User: A glutamate sits in a loop of my target, a DUF4920 domain-containing protein from Aliidiomarina. How does this antibody Fv engage it and the surrounding surface?

Target: MRTSLITTLLFALTVFVTSAQANNSNGLSFGETIPNIETTSLETFFENPESYIGKNILIEGVVTNSCERMGCWMSLKTTADHELFRIKVNDGEMVFPIAARGKTAWAYGAIETVELAPEEGSENPRTLFQLRPTGVRVAGE

Starting Fv: VH: QVQLVQSGAEVKKPGASVKVSCKASGYTFTNHLIHWVRQAPGQRPEWMGWINPVFDMQKYSQKFQDRVNLTRDTSASTVFMELINLRFEDTAIYYCIRAFRKYPWGQGTLVTVSS VL: EIVLTQSPLSLPVTLGQPASISCRSSQDLVNEDGEDVLNWFQQRPGQSPRRLIYKASERDSGVPDRFSGSGSGTDFTLRISRVEAEDIGVYYCMQLRHYPLTFGQGTRLEIK

Predicted structure:
């Protein structure tokens, strides 16, 4: 087995998987069909997050938490503690299951901001970025 | 354009059961909730519960949780509301509501409970 | 259980004049995002209800701009700036902040 064949397969699978997993996963699917466009990673998003406000984008990220009360949001893993991102639906529209935690999610929709009060023992208000989706997908088992 | 079409009016006796269907047309089922609400004559609307038809998850109003069952048939794009042990005060119009965009309501199903 | 109290319950109006409908909640309806989780519905005679306003002030698509929602916390208002004949019907507020979801009594809008 040649090293170049393995490297080529991994590269091709990596590129194809990012696009295909958004559309062809056998996991959870919410709302409308997700368009076949390039994903925006949270790393890329947080390089200039204000530039995305009000724009529709396809975000990909790992679910860290969700709320069971009304079930209307899932938070996504970021690279820095001050970088806060979640997928938020209107109350009463959807309920995200706890089983989504730790899985990759894709969400297409508009970027919004919410100003949060400072954390206990901190100084400044925090900005939460959230995506109000028209479509969401969570990877399967 | 999403439409919710409910089954026709029913007349039932006290102690019987009723099962109202709500068929979605113009789309396939999504994870958006289908709420069920009833309105008795001269009364405000009353929320009974919701179903997520893709996950088969339900939430019931405590008032109804012992008597209502929400189910679905995904192949037929249909949800069902079953209410058991009917009483005279269960006489109402029953509505299904899709919790997405303009919140379309079904046309309503009159259930009359009489002896 | 959250009680929504609408006033007035009957609202006769003259065509072309403004109308206001109040909805008062027994508890705060603000969610963790600072959004007021209150909807307004219109039910025209012989029709199913339709949503006019969500999040207290957001107009649904296709709803005429003469309809507006305002208020926060526990006190909310639906306003029609100029009543038209097609606005006849019953208007309900609904809260989705706390289970069980609840409705107001309804306000019947009638032309004088």
């Amino acid at each position: 087995m040649r090293t170049s064949l393995i490297t080529t397969l991994l590269f091709a699978l990596t590129v194809f998987v990012t696009s295909a997993q958004a559309n062809n996963s056998n996991g959870l699917s919410f709302g409308e069909t997700i368009p076949n466009i390039e994903t925006t990673s949270l790393e890329t998003f947080f390089e200039n997050p204000e530039s995305y406000i009000g724009k529709n984008i396809l975000i990909e990220g790992v679910v860290t938490n969700s709320c069971e009360r009304m079930g209307c949001w899932m938070s996504l893993k970021t690279t820095a503690d001050h970088e806060l991102f979640r997928i938020k639906v209107n109350d009463g529209e959807m309920v995200f299951p706890i089983a989504a935690r730790g899985k990759t999610a894709w969400a297409y929709g508009a970027i919004e901001t919410v100003e949060l009060a400072p954390e206990e023992g901190s100084e400044n208000p925090r900005t939460l970025f959230q995506l109000r989706p028209t479509g969401v997908r969570v990877a399967g088992e | 354009q999403v439409q919710l079409v409910q089954s026709g009016a029913e007349v039932k006796k006290p102690g019987a059961s009723v099962k109202v269907s709500c068929k979605a047309s113009g789309y396939t089922f999504t994870n958006h909730l289908i709420h069920w609400v009833r309105q008795a004559p001269g009364q405000r609307p009353e929320w009974m519960g919701w179903i997520n038809p893709v996950f088969d998850m339900q939430k019931y109003s405590q008032k109804f949780q012992d008597r209502v069952n929400l189910t679905r048939d995904t192949s037929a794009s249909t949800v069902f509301m079953e209410l058991i042990n009917l009483r005279f005060e269960d006489t109402a119009i029953y509505y299904c509501i899709r919790a997405f965009r303009k919140y379309p309501w079904g046309q309503g199903t009159l259930v009359t409970v009489s002896s | 259980e959250i009680v929504l109290t609408q006033s007035p319950l009957s609202l006769p109006v003259t065509l072309g004049q403004p109308a206001s409908i109040s909805c008062r909640s027994s508890q705060d309806l603000v969610n963790e995002d600072g959004e007021d989780v209150l909807n307004w519905f219109q039910q025209r005679p012989g029709q199913s209800p339709r949503r006019l306003i969500y999040k207290a002030s957001e107009r649904d698509s296709g709803v005429p701009d003469r309809f507006s929602g305002s208020g926060s916390g526990t006190d909310f208002t639906l306003r029609i700036s100029r009543v038209e004949a097609e606005d006849i019907g019953v208007y309900y507020c609904m809260q989705l902040r706390h289970y069980p979801l609840t409705f107001g009594q309804g306000t019947r809008l009638e032309i004088k």

Reply: The structures and binding outcomes discussed here all come from computational prediction, not measurement. H: and L: mark the heavy and light chains, target residues have no prefix, and numbering is sequential along each chain.

That glutamate, E93, shares a backbone hydrogen bond with H:L33. Nearby, CDR-H2 covers the nonpolar L28, F30, V95 and P97. Acidic residues in CDR-L1 pair with R69, R86, K88 and R132, while CDR-L3 rests on M70. This design starts as the current lead.

User: Besides that hydrogen bond, H:L33 lies against E93 and M94, and L:Y99 covers M70. Is H:L33F + L:Y99K a gain or a loss for binding?

Reply: A large predicted loss. No reliable bound arrangement emerges, leaving no new contacts to interpret. Lysine may be a poor substitute for an aromatic ring against methionine, but the two effects are not separated.

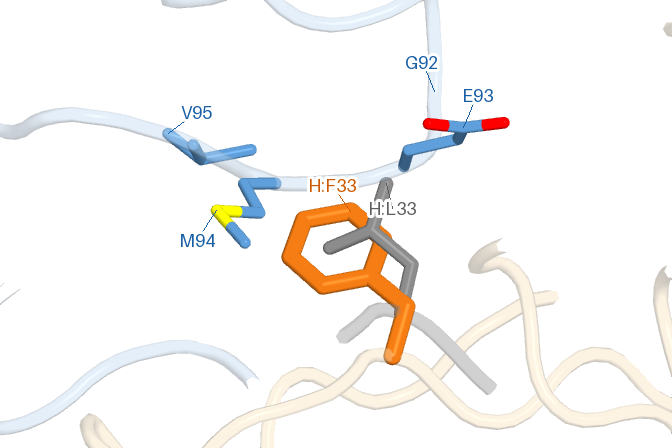
H:L33F near E93, M94 and V95, with the old side chain gray, the new one orange and target residues blue. Each close-up shows one of several predicted models, with close polar atoms joined by dashes; the text counts only contacts that most of the models share.

User: H:L33F + L:L101Y pairs the same phenylalanine with the replacement of a leucine touching M70. I need a binder at least as good as the current lead. Does this clear the bar?

Reply: Yes, it is predicted to match the lead, which stays in place. H:F33 contacts M94 and V95, L:Y101 still meets M70, and hydrogen bonds appear elsewhere to the G31 and G92 backbones. Phenylalanine can evidently fit, which casts suspicion on L:Y99K in the previous candidate.

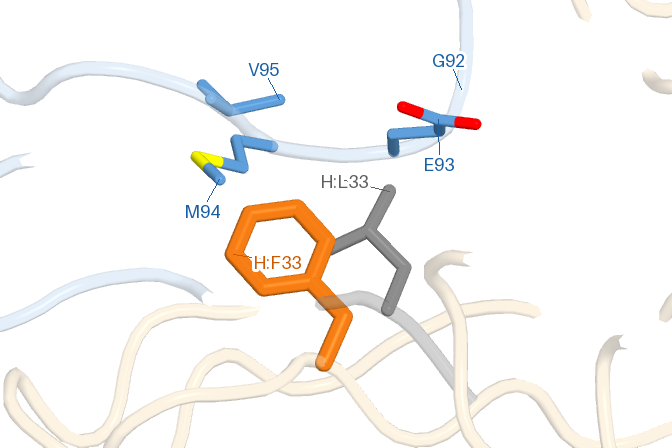
H:L33F beside the target's G92 to V95.

User: H:L33K + L:Y54R replaces the leucine on E93 and M94 and a framework tyrosine grazing N90. Claim: this candidate and the current lead bind about equally. True or false?

Reply: False; predicted binding is far worse, and the complex is too uncertain to read. Despite the nearby glutamate, lysine may be costly to bury against M94, though the arginine could also be responsible.

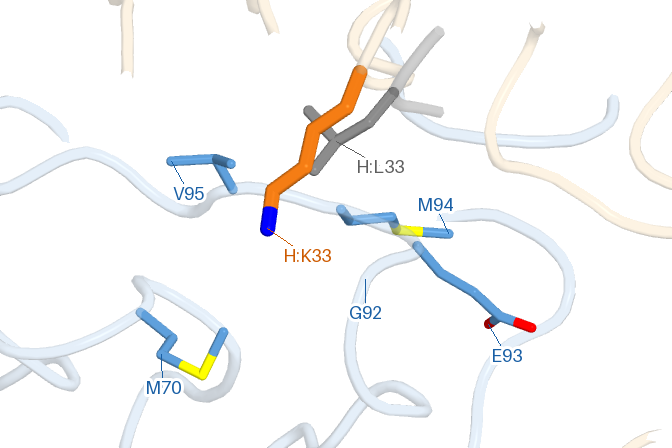
H:L33K with M70, E93, M94 and V95.

User: In CDR-H3, H:R101 forms a salt bridge with E32, and H:Y103 brushes D91, G92 and E93. Does H:R101N + H:Y103F bind less well than the current lead?

Reply: No, about as well in the prediction, and the lead stands. H:N101 hardly reaches E32, while H:F103 settles against E93. The added packing may offset the lost salt bridge, or that bridge may contribute little.

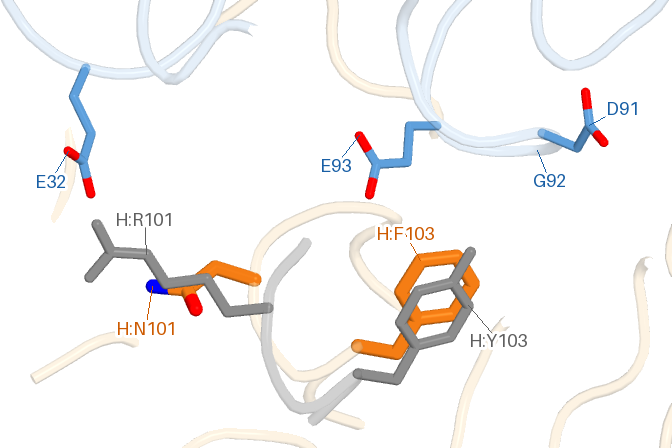
H:R101N + H:Y103F with E32, D91, G92 and E93.

User: H:N31 touches F30, H:L33 meets E93 and M94, and H:F55 covers L28, F30 and P97. Is H:N31F + H:L33V + H:F55L a gain or a loss?

Reply: A large loss, as modelled, with no dependable placement on the target. Reshaping three contact residues together may spoil the fit, but none can be singled out.

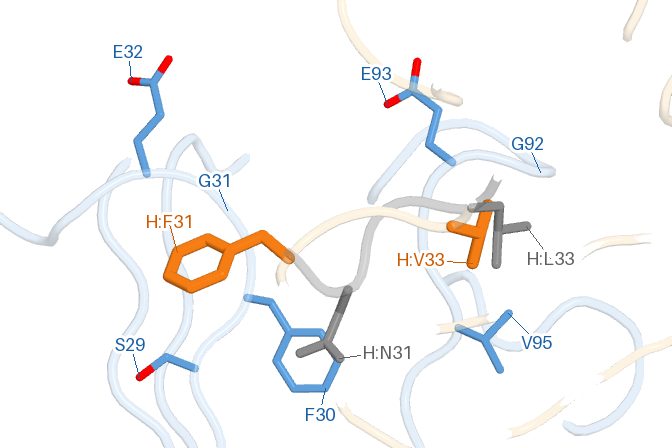
H:N31F + H:L33V near F30, G31, E93 and V95.

User: H:A99M lengthens a CDR-H3 alanine that sits against E93. Is it at least as good as the current lead?

Reply: Yes, it is predicted to surpass it and becomes the current lead. H:M99 only skims G92 and E93, and H:L33 stops packing against E93. However, H:N31 gains a backbone hydrogen bond with G31, and the L:R97 backbone bonds to R69. The benefit probably comes indirectly, as the interface resettles.

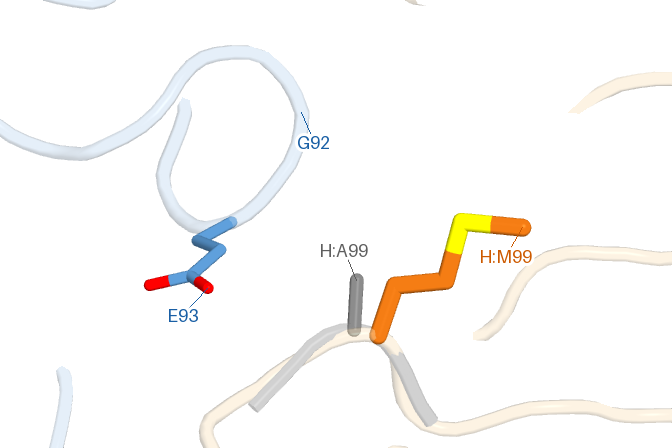
H:A99M beside G92 and E93.

User: H:H32 rests on G31, H:P53 has no lasting target contact, and H:F55 now covers L28 and P97. Claim: H:H32F + H:P53I + H:F55L leaves binding about equal. True or false?

Reply: False; computed binding is better, and all three mutations carry forward. H:F32 spans G31 and E32, H:I53 stays off the target, and H:L55 keeps L28 and P97. L:R51 gains a salt bridge with E93, while L:D33 loses its links to Q130 and R132. Broader packing by H:F32 may help, though its share is unknown. H:F55L is evidently tolerable in this setting.

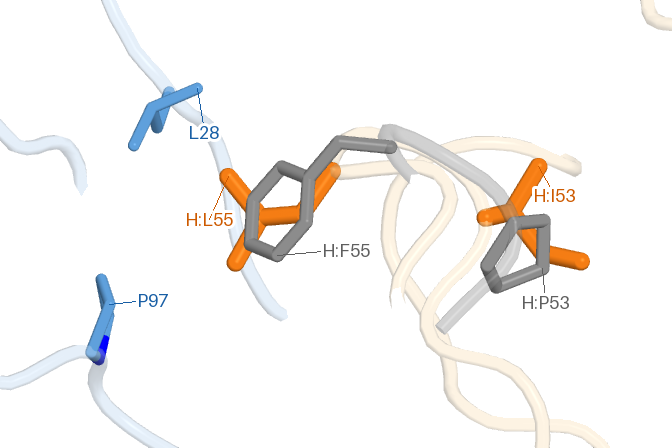
H:P53I + H:F55L with L28 and P97.

User: H:L33 now lies against M94 and V95. Does H:L33P bind less well than the current lead?

Reply: Yes, it is predicted to bind less well. Proline touches E93 instead of the two nonpolar residues. H:Y103 and L:R51 lose their E93 contacts, and L:V37 leaves D91. Its short ring and constrained backbone probably change how the target loop sits.

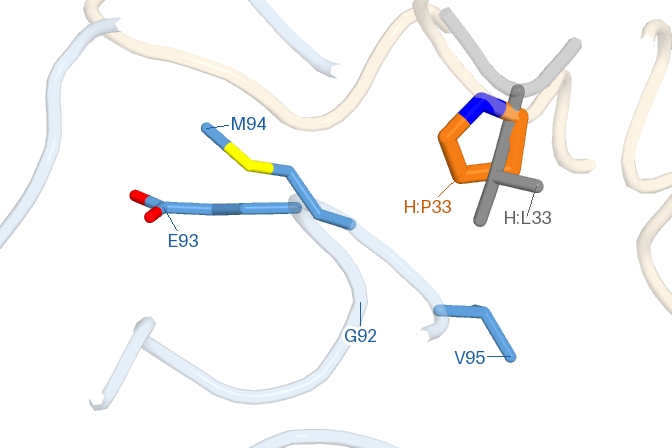
H:L33P beside G92, E93, M94 and V95.

User: H:N31 lies along S29 to G31 and hydrogen-bonds to G31, H:L33 meets M94 and V95, and L:R97 bonds through its backbone to the like-charged R69. Is H:N31E + H:L33F + L:R97V a gain or a loss?

Reply: A large predicted loss, without a credible bound structure. Since H:L33F is tolerated in an earlier candidate, disruption at H:N31 or L:R97 seems more likely, although the combination could matter.

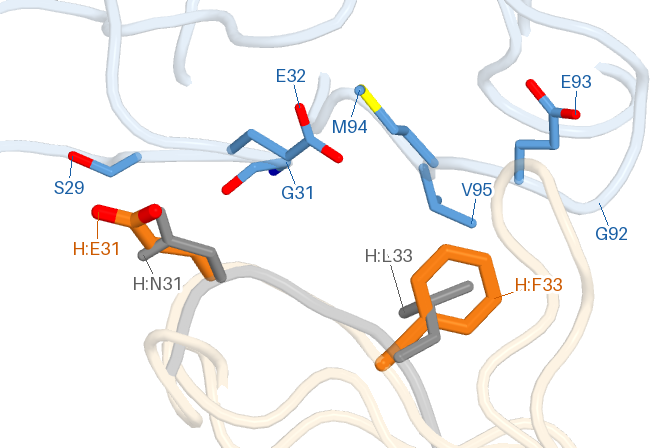
H:N31E + H:L33F near S29, G31, E32, M94 and V95.

User: H:F32R puts arginine in place of the ring on G31 and E32. Does it at least match the current lead?

Reply: No, its predicted binding falls far short, and no trustworthy complex results. Although arginine could in principle pair with E32, this spot seems to prefer a flat ring against the glycine.

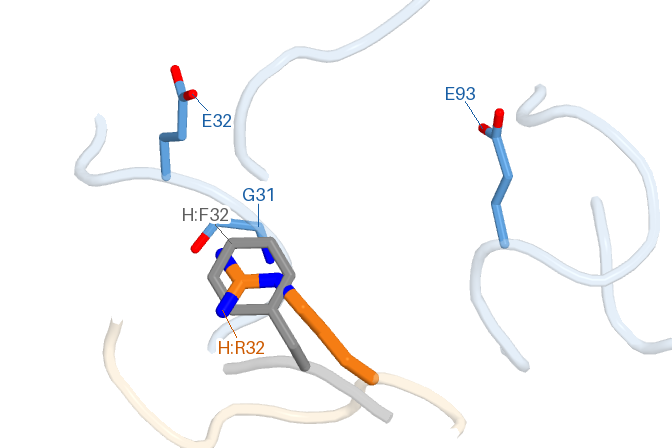
H:F32R with G31, E32 and E93.

User: H:N52L changes a CDR-H2 asparagine that lightly touches F30 and V95. Claim: it binds about as well as the current lead. True or false?

Reply: False; it is predicted to bind better and becomes the current lead. Leucine touches the same pair just as lightly, and H:F100 loses its packing against E93, so the contacts do not explain the gain. A nonpolar side chain may simply suit these greasy neighbors better than an amide.

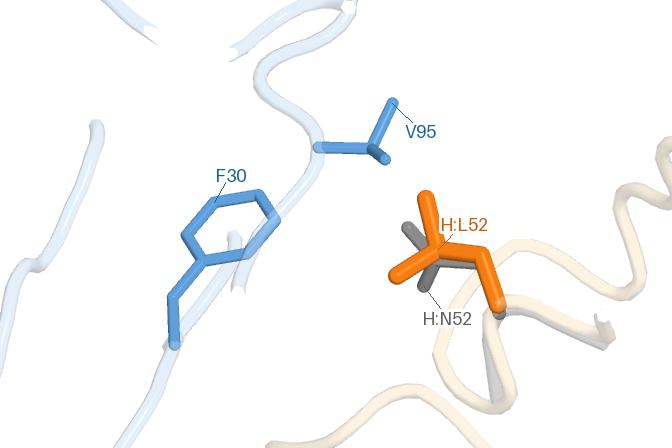
H:N52L beside F30 and V95.

User: With H:L52 in place, H:F32 still covers G31 and E32. Does H:F32R bind less well than this lead?

Reply: Yes, far less well by prediction. Arginine hydrogen-bonds to the G31 backbone but makes no salt bridge with E32. H:N31 loses its packing and backbone-to-backbone bond with G31, and H:F100 comes off E32. The new bond apparently cannot repay the disturbed fit.

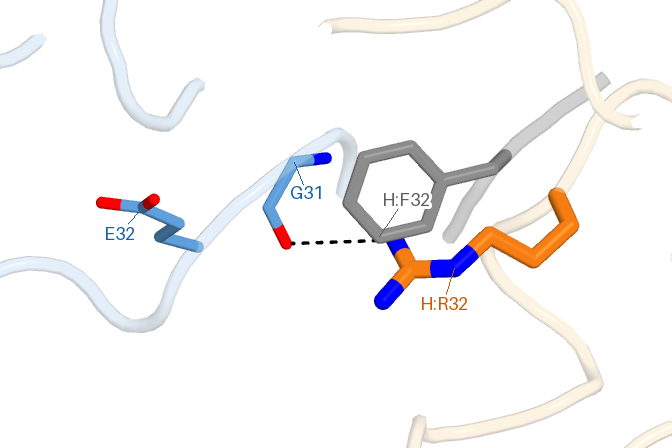
H:F32R next to G31 and E32.

User: H:M99 only skims G92 and E93. Is H:M99F a gain or a loss?

Reply: Seemingly neither; the prediction is a wash, so methionine stays. Phenylalanine makes the same faint contacts, suggesting that either bulky nonpolar residue serves here.

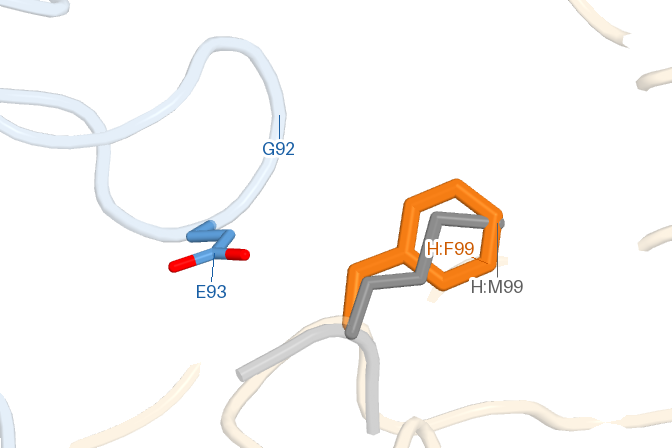
H:M99F beside G92 and E93.

User: L:L101A trims a CDR-L3 leucine that now just grazes M70. Does it clear the bar set by the current lead?

Reply: Yes, it is expected to match the lead, without replacing it. Alanine has no steady target contact, L:D33 picks up V114, and L:V37 leaves D91. With tyrosine also tolerated earlier, this position appears to contribute little.

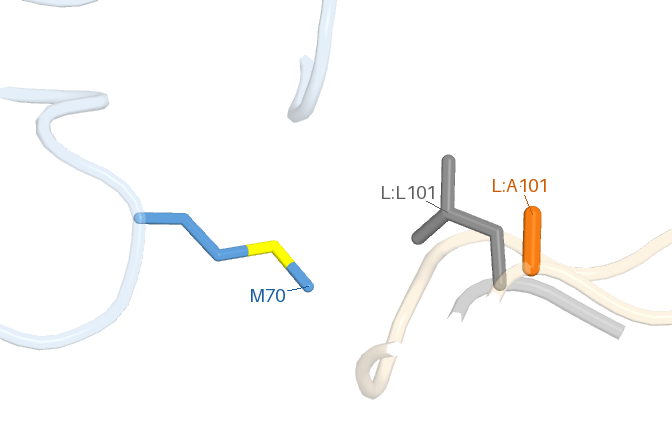
L:L101A near M70.

User: H:V54 rests on L28, H:R101 now brushes E32, E93 and T134, and L:Y54 grazes N90. Claim: H:V54Y + H:R101K + L:Y54S binds about as well as the current lead. True or false?

Reply: False; modelled binding is worse. H:Y54 lies against G27 and L28 and hydrogen-bonds to the S25 and G27 backbones. H:K101 forms a salt bridge with E32, and L:K55 bonds to N90 as L:S54 loses touch. These mostly added contacts do not account for the decline.

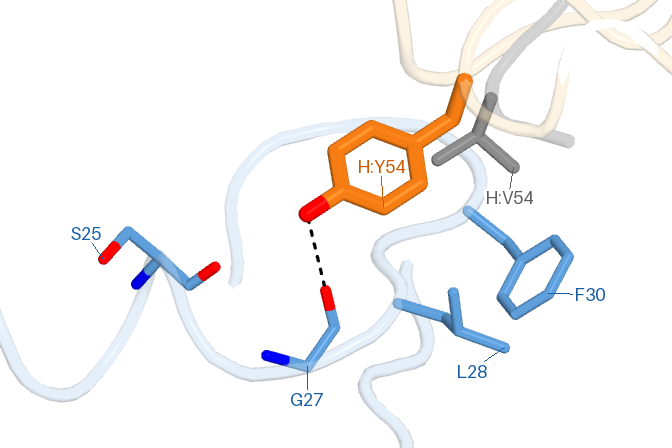
H:V54Y with S25, G27, L28 and F30.

User: H:Q58 has no stable target contact, while L:D33 in CDR-L1 forms salt bridges with R86 and K88. Does H:Q58K + L:D33I bind less well than the current lead?

Reply: No, it is predicted to bind better, and both mutations are kept. L:I33 trades the salt bridges for packing against K88 and V114, while H:K58 stays clear of the target. H:F100 shifts from E32 onto G31 and E93, and the H:R101 backbone bonds to E93, though H:H35 and L:L96 lose packing at G92 and D91 respectively. Isoleucine plausibly suits valine and the hydrocarbon stem of lysine, but H:Q58K could contribute indirectly.

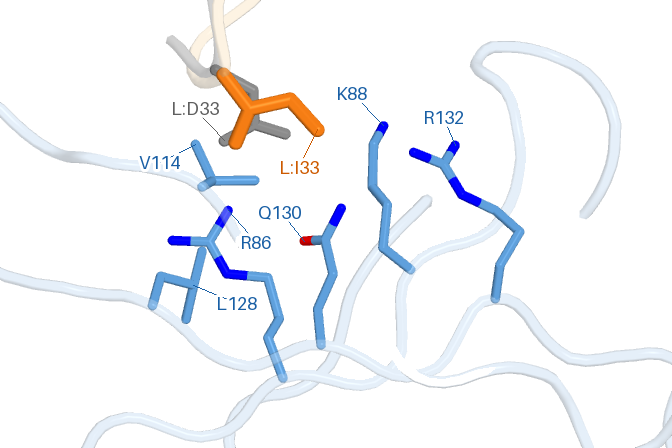
L:D33I among R86, K88, V114, L128, Q130 and R132.

User: H:F100 contacts G31, E93, M94 and T134. L:E32 hydrogen-bonds to W73 and pairs with R86 and K88, close to the like-charged D91. Is H:F100H + L:E32Q a gain or a loss?

Reply: A predicted loss, so neither is kept. H:H100 hydrogen-bonds to the target's E32 in place of the broad packing, and L:Q32 only brushes W73 and R86. H:R101 also loses its backbone bond to E93 and its T134 contact. Lost packing, lost salt bridges or both could be the cause.

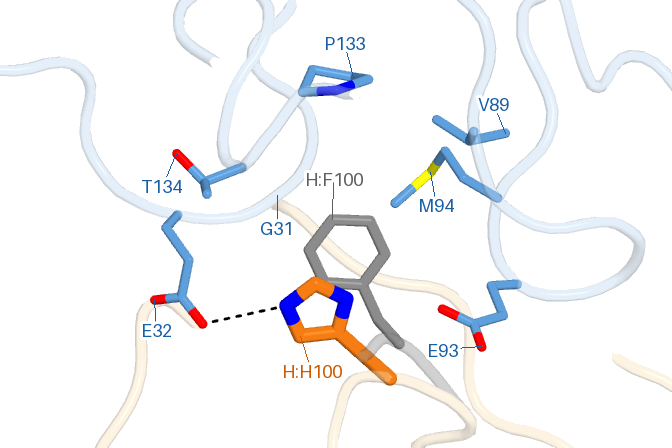
H:F100H with G31, E32, E93, M94 and T134.

User: Which design is best overall, and what does this target want?

Reply: The best carries H:H32F + H:N52L + H:P53I + H:F55L + H:Q58K + H:A99M + L:D33I. It is predicted to bind far better than the start, with a confidently modelled interface.

Final Fv: VH: QVQLVQSGAEVKKPGASVKVSCKASGYTFTNFLIHWVRQAPGQRPEWMGWILIVLDMKKYSQKFQDRVNLTRDTSASTVFMELINLRFEDTAIYYCIRMFRKYPWGQGTLVTVSS VL: EIVLTQSPLSLPVTLGQPASISCRSSQDLVNEIGEDVLNWFQQRPGQSPRRLIYKASERDSGVPDRFSGSGSGTDFTLRISRVEAEDIGVYYCMQLRHYPLTFGQGTRLEIK

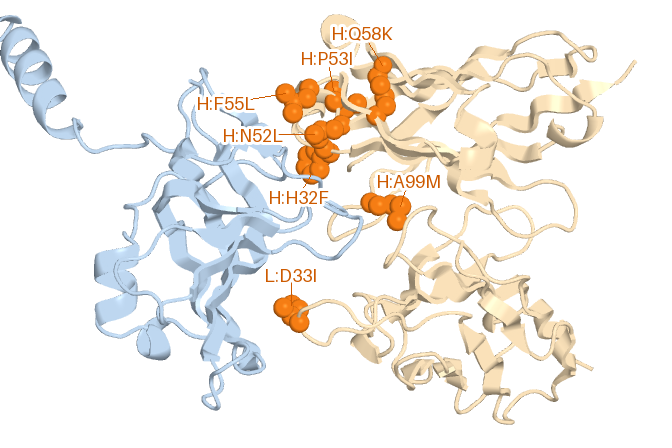
The final complex, with the target pale blue, the binder pale orange and side chains that differ from the start as orange spheres.

The predictions favor a close fit along S29 to E32, with asparagine at H:31 for hydrogen bonding and an aromatic ring at H:32. They favor nonpolar cover for L28, F30, M94, V95 and P97, supplied by H:W50 and leucines at H:33, H:52 and H:55. Around E93, the preferred design combines a bulky nonpolar residue at H:99 with packing from H:F100, hydrogen bonds from H:R101 and H:Y103, and a salt bridge from L:R51.

On the light chain, they favor an acid at L:32 facing W73, R86 and K88, a nonpolar residue at L:33 beside V114, and tyrosine at L:99 over M70, although each inference rests on combined mutations. L:101 is permissive.

The clearest things to avoid are arginine at H:32 and proline at H:33. More tentatively, the predictions disfavor lysine at H:33 or L:99, replacing H:N31, and giving up the broad packing of H:F100 for a hydrogen bond.